# Nanobody variants against a Micromonosporaceae flavin reductase

Flavin reductase target: MSGSRSHIPSRPLWYCHSCPGVPWPCPPARASLLAEYADDRTALAVYLGSNLYEALADLHRLRPNPGPDAAAVFARFLAWAVPPRAPYWPEGEPSRNQRP

Starting nanobody, numbered sequentially rather than by an antibody scheme: QVQLVESGGGLVQAGDSLRLACAASGITVGTYSMGWFRQAPGKEREYIARIGVIIGRKYYADSVKGRYTISRDNAKNTAYLQMNSLKPEDTANYYCAASKGPGATTRLEDYEYWGQGTQVTVSS

Modelled complex:
Amino acid sequence: MSGSRSHIPSRPLWYCHSCPGVPWPCPPARASLLAEYADDRTALAVYLGSNLYEALADLHRLRPNPGPDAAAVFARFLAWAVPPRAPYWPEGEPSRNQRP
Amino acid sequence: QVQLVESGGGLVQAGDSLRLACAASGITVGTYSMGWFRQAPGKEREYIARIGVIIGRKYYADSVKGRYTISRDNAKNTAYLQMNSLKPEDTANYYCAASKGPGATTRLEDYEYWGQGTQVTVSS
Repeated sequence: MSGSRSHIPSRPLWYCHSCPGVPWPCPPARASLLAEYADDRTALAVYLGSNLYEALADLHRLRPNPGPDAAAVFARFLAWAVPPRAPYWPEGEPSRNQRP
Repeated sequence: QVQLVESGGGLVQAGDSLRLACAASGITVGTYSMGWFRQAPGKEREYIARIGVIIGRKYYADSVKGRYTISRDNAKNTAYLQMNSLKPEDTANYYCAASKGPGATTRLEDYEYWGQGTQVTVSS
């Protein structure tokens, strides 16, 4: 029964449950997460970071030698969700919402 | 390895309150969407309430809105369901469930971990 679940991860390999063979977060999961957390991207980062931590542990347990590529798993879980920073920052505190 | 254990059910009178608890091990309650479902005899299991990851937004089925409150205590790794103004039609087996999805829906299939259930019986 394809597509009976939301686009959530299926442990321990962390594939999308609804998209066979597609690593989570799949494109629909990414879109829905950005929409759901539009008002609090820090909360999104914390959620994705918790998933990243759990995924590294699961993947290491499945294949401890050589183990998962942490940089690749970080890029997969978090890099797409962190908004790009402007190349120049004014003096003082940066804010993710200060510049339109 | 993951275990959800419900407690707090029992026999009460109409109009009474009960507080159900769902103690979790093997997962961190605050990073999972926690949901409560119930199943009356001869009926399908139905969604009641859920609390989302991190932010903890709370959602309720129309049938219990205003009478039930979902919450969690991250220090005790436990989710709760406060049930007020109980009616005989609230009689059911109540199940706690957990999903790694942040906005897990009202659908049973979105929840990968389930407790054993705790019986609530409300007499008139």

All structures and effects of substitutions described here are computed predictions, not measurements.

## Around the target's N-terminal segment

The binder's Y32 hydrogen-bonds to target R11, while its E109 rests against target R5 and bonds to it through the backbone. How would predicted affinity change with Y32→Q and E109→K?

Result: It is far lower, and no reliable pose emerges. Lysine beside target R5 may bring repulsion, though losing the tyrosine could matter too.

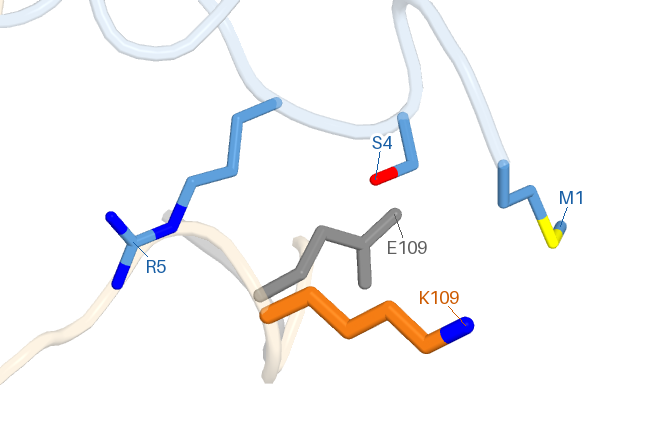
E109→K overlaid on the earlier pose near target S4 and R5, with the old side chain gray, the new one orange and target residues blue. In every panel, a dashed line is a polar contact in that particular model; the text counts only contacts that most of the models share.

The binder's K100 touches target P9, W14, Y47 and N51 and forms a salt bridge with target E54. Would K100→R, together with Y32→H and E109→L, improve the binder?

Result: Probably not; it looks far worse and cannot be placed with confidence. Arginine keeps the charge, but its broad tip may not fit this closely surrounded site.

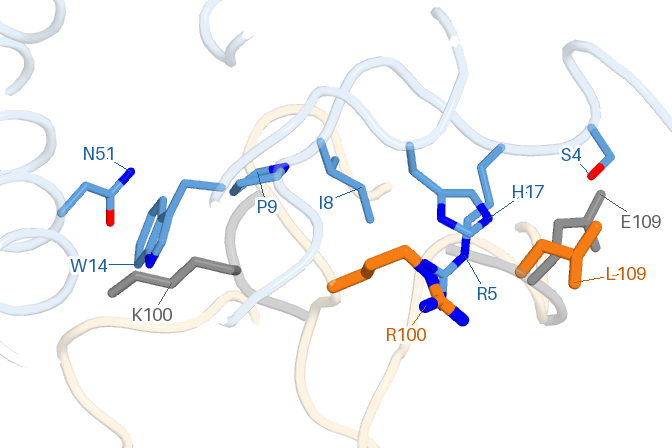
K100→R and E109→L overlaid on the earlier pose near target R5, P9, W14 and N51.

The binder's I55 leans on target A43, and its P102 sits against target L33, Y37 and Y47. Is a variant with I55→L and P102→K the better binder?

Result: No, it is predicted to be much poorer, with an uncertain pose. A long, charged side chain probably suits that largely hydrophobic patch badly.

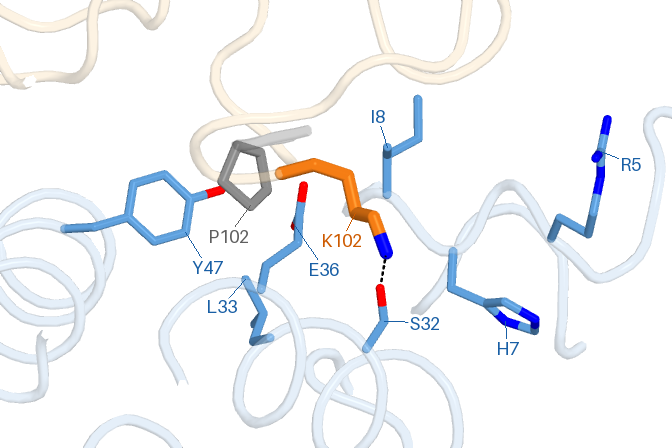
P102→K near target L33, E36 and Y47.

The binder's R107 hydrogen-bonds to the backbone of target S4 and lies along target R5. How would affinity compare with R107→I and Y32→D?

Result: Predicted affinity falls sharply, and the pose is unresolved. Isoleucine cannot donate arginine's hydrogen bond, and aspartate may be too short to replace tyrosine at target R11.

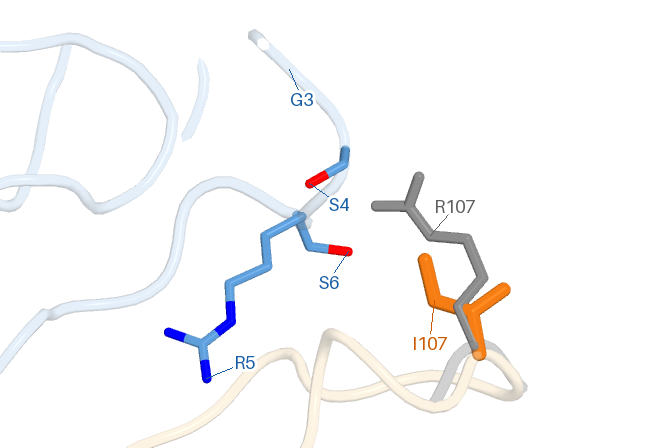
R107→I overlaid on the earlier pose near target S4, R5 and S6.

The binder's D110 hydrogen-bonds to both the side chain and backbone of target S6, beside the contact between binder E109 and target R5. Would E109→G and D110→Y help?

Result: Probably not; the variant looks worse and has no dependable pose. Removing both acids may weaken the hold on this arginine-bearing segment.

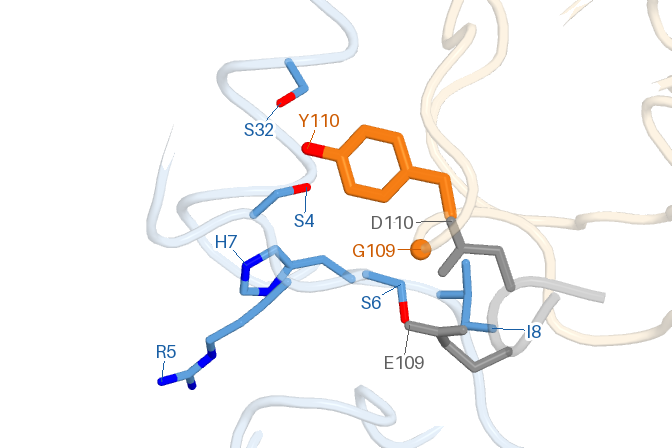
D110→Y and E109→G near target R5, S6 and I8.

## CDR2 and the tip of CDR3

The binder's V53 rests on target Y47, its I55 meets target A43, and its G101 grazes target I8 and Y47. Does V53→G with I55→L and G101→K make a better binder?

Result: No, it is predicted to be far poorer, with no convincing placement. Glycine gives up a hydrophobic contact, and position 101 may lack room for lysine. The starting design remains the current lead.

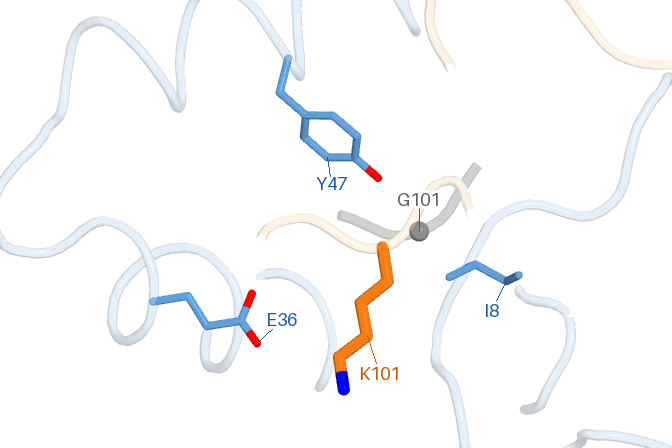
G101→K near target I8, E36 and Y47.

The binder's I54 packs against target V46 and Y47, while its G103 only brushes target E36. Imagine a variant with I54→V and G103→K: how would its affinity compare?

Result: It is predicted to be higher, and this variant becomes the current lead. K103 lies against target E36 and Y37, hydrogen-bonding to the backbone of the first and through its own backbone to the second. V54 keeps only target V46, and binder K100 stops packing against target N51. However, binder R57 gains a salt bridge with target D40, and binder P102 and A104 meet target E36. The broader hold on this acidic region plausibly explains the gain.

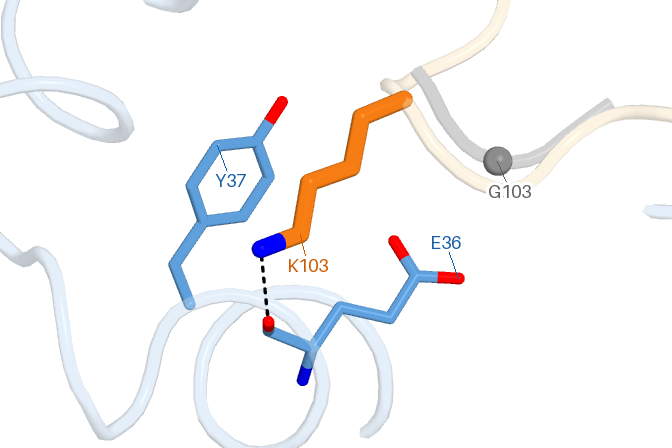
G103→K beside target E36 and Y37.

## CDR1 and the other loops

In the current lead, T31 touches target S50 and hydrogen-bonds to target E54, while A104 rests on target E36. Would T31→R and A104→R improve it?

Result: Probably not; the prediction is far worse, with no trustworthy pose. Both arginines replace residues next to target glutamates, so charge pairing alone seems insufficient.

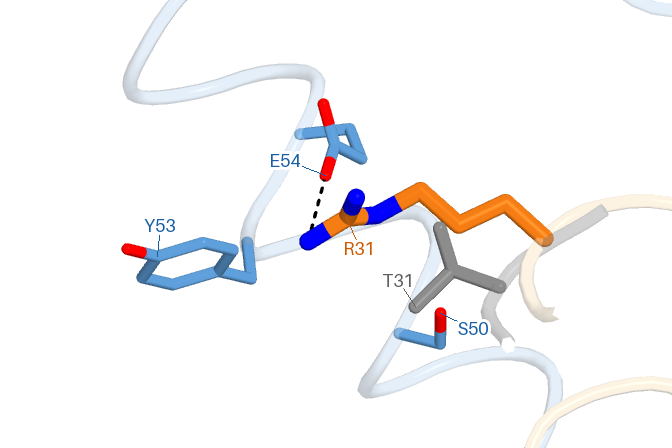
T31→R near target S50, Y53 and E54.

Is the binder better with T31→I, at target S50 and E54, and R57→N, at the salt bridge with target D40?

Result: No, it is predicted to be poorer. I31 loses threonine's hydrogen bond but reaches target Y53, and binder Y32 picks up a bond to target E54. N57 makes no lasting contact, so the missing salt bridge is the likelier cost.

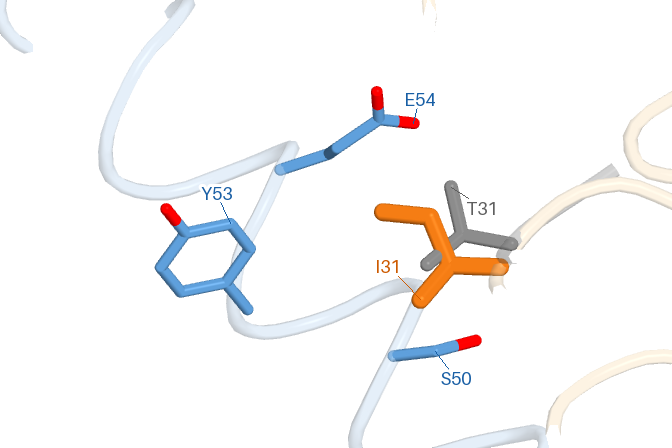
T31→I beside target S50, Y53 and E54.

The binder's V54 touches only target V46. How would affinity change with V54→R and with T31→S at target S50 and E54?

Result: Computed affinity is much lower. R54 still meets target V46, but S31 only skims target S50, and binder residues 102 to 104 lose contacts with target E36 and Y37. Serine may offer too little surface, and a charge beside the hydrophobic valine may shift the binder.

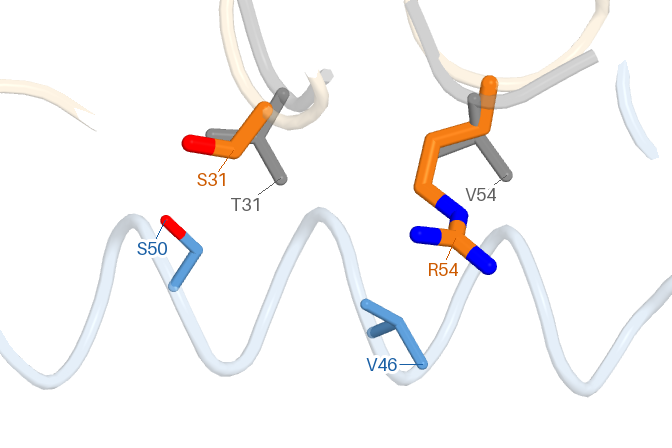
V54→R and T31→S near target V46 and S50, with the earlier binder overlaid on the new pose.

The binder's P102 now nestles against target L33, E36 and Y47, and its A104 against target E36. Would P102→L and A104→S be an improvement?

Result: Probably not; the variant looks far worse. L102 keeps only target L33, S104 has no steady partner, and binder K103 and D110 each lose a hydrogen bond. The bulkier leucine may push CDR3 out of position.

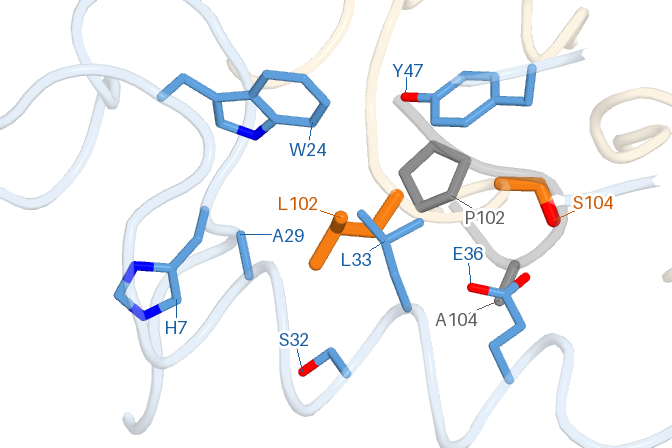
P102→L and A104→S near target L33, E36 and Y47.

Does the binder do better with T31→F, at target S50 and E54, and A104→K, at target E36?

Result: Yes, it is predicted to bind better and becomes the current lead. F31 spans target S50, Y53 and E54, while binder K103 and K104 both gain backbone hydrogen bonds to target E36. Aromatic packing, a firmer CDR3 or both could be responsible, and threonine's hydrogen bond appears dispensable.

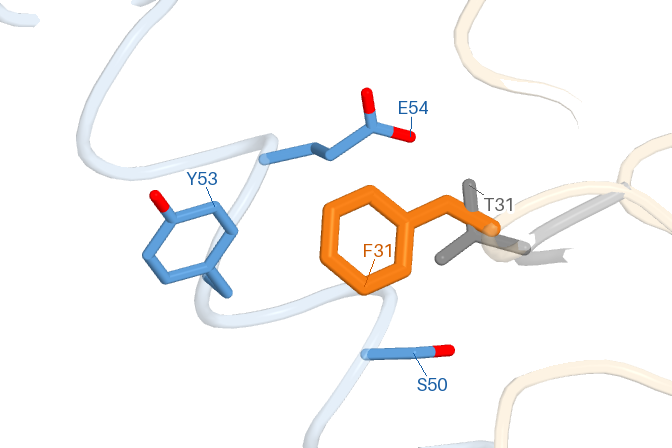
T31→F beside target S50, Y53 and E54.

## CDR3 and the helical face

The binder's G101 lightly touches target I8 and Y47, its K104 holds target E36, and its D110 bonds to target S6. How would affinity compare with G101→F, K104→H and D110→N?

Result: It is predicted to be far lower, and the pose is uncertain. As with lysine earlier, a large side chain at 101 may not fit, although the other two substitutions also remove charges.

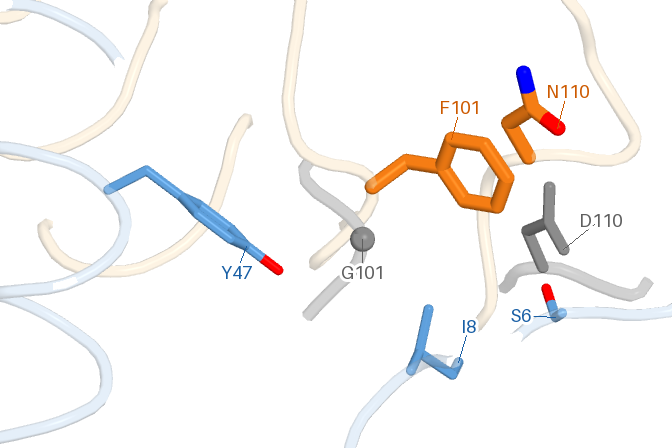
G101→F and D110→N near target S6, I8 and Y47.

The binder's R57 pairs with target D40, its S99 grazes target I8, and its P102 contacts target L33, E36, Y37 and Y47. Would R57→I, S99→E and P102→W help?

Result: Probably not; the variant looks much worse and has no reliable pose. Isoleucine cannot form the salt bridge, and tryptophan probably overfills the space at 102.

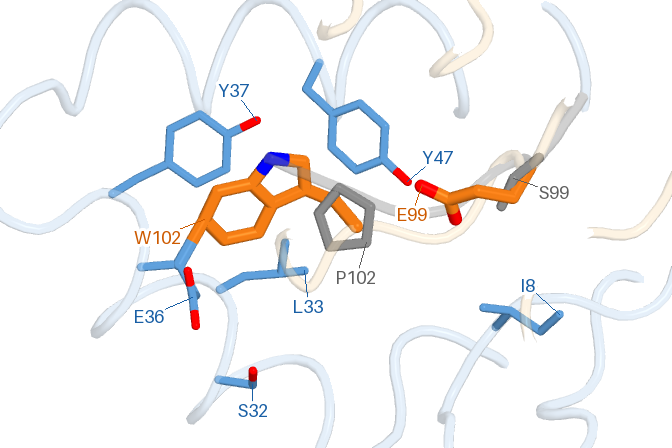
P102→W and S99→E near target I8, L33, Y37 and Y47.

The binder's F31 covers target S50, Y53 and E54, its V54 meets target V46, and its P102 sits against target L33, E36, Y37 and Y47. Is a variant with F31→Y, V54→I and P102→G better?

Result: Yes, it is predicted to be the better binder and becomes the current lead. Y31 keeps target Y53 and E54, the restored I54 reaches target V46 and S50, and binder D110 now touches target I8. G102 only skims proline's former partners, so lost packing may be offset by a loop that settles more freely. No single substitution can be credited.

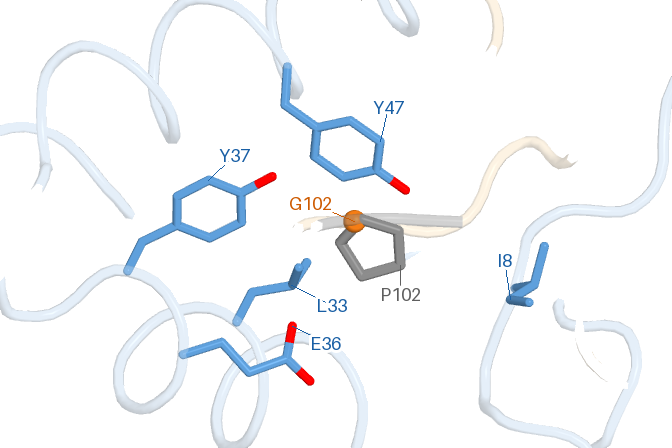
P102→G near target L33, E36, Y37 and Y47.

The binder's G102 makes only those light contacts, while its K103 bonds to target E36 and Y37 and now forms a salt bridge with target D39. How would G102→V and K103→N affect affinity?

Result: Predicted affinity drops steeply. V102 packs against target L33, Y37 and Y47, but N103 scarcely reaches target S32 and E36, and binder Y31 slips from target Y53 and E54. The added packing apparently cannot replace lysine's reach and charge.

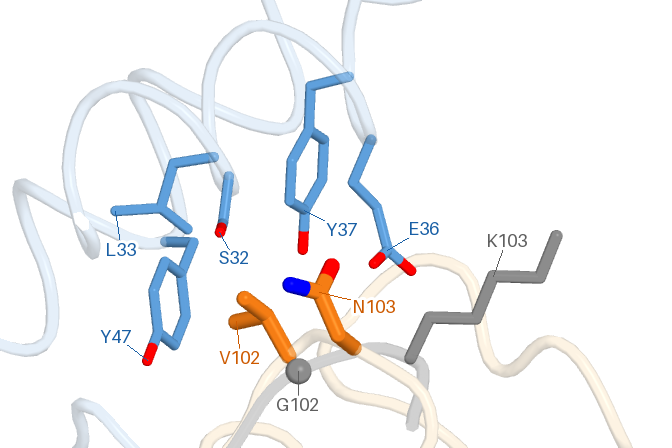
K103→N and G102→V near target L33, E36 and Y37, with the earlier binder overlaid on the new pose.

## The whole interface

The best design carries T31→Y, P102→G, G103→K and A104→K relative to the start. It is predicted to bind far better, with a confidently modelled interface.

Final sequence: QVQLVESGGGLVQAGDSLRLACAASGITVGYYSMGWFRQAPGKEREYIARIGVIIGRKYYADSVKGRYTISRDNAKNTAYLQMNSLKPEDTANYYCAASKGGKKTTRLEDYEYWGQGTQVTVSS

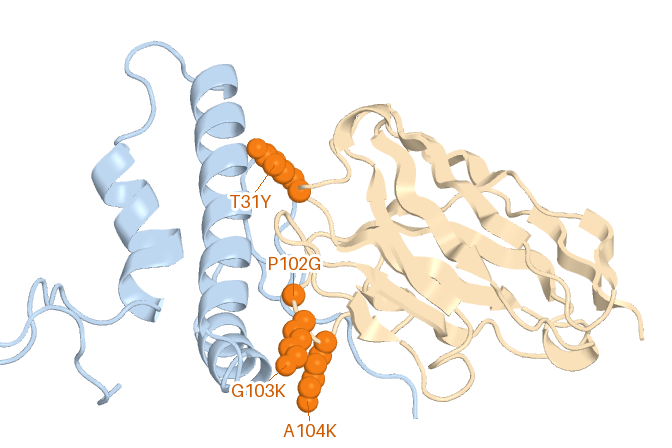
The final complex, with the target pale blue, the binder pale orange and side chains that differ from the start as orange spheres.

Every variant combines substitutions, so preferences at single positions are inferences. The predictions favor an aromatic residue at binder position 31 against target Y53 and E54, and branched hydrophobic residues at 53 to 55 over target A43, V46 and Y47. They favor positive side chains facing the target's acids: K103 and K104 around target E36 and D39, R57 at target D40, and K100 at target E54. The binder's Y32, R107, E109 and D110 supply hydrogen bonds to the target's N-terminal segment, and every variant that alters them fares worse.

The predictions also favor a compact CDR3 turn, with glycine at 101 and glycine or proline at 102. They argue against bulky side chains there, against removing the charge at 57 or 103, and against assuming that arginine can stand in for lysine.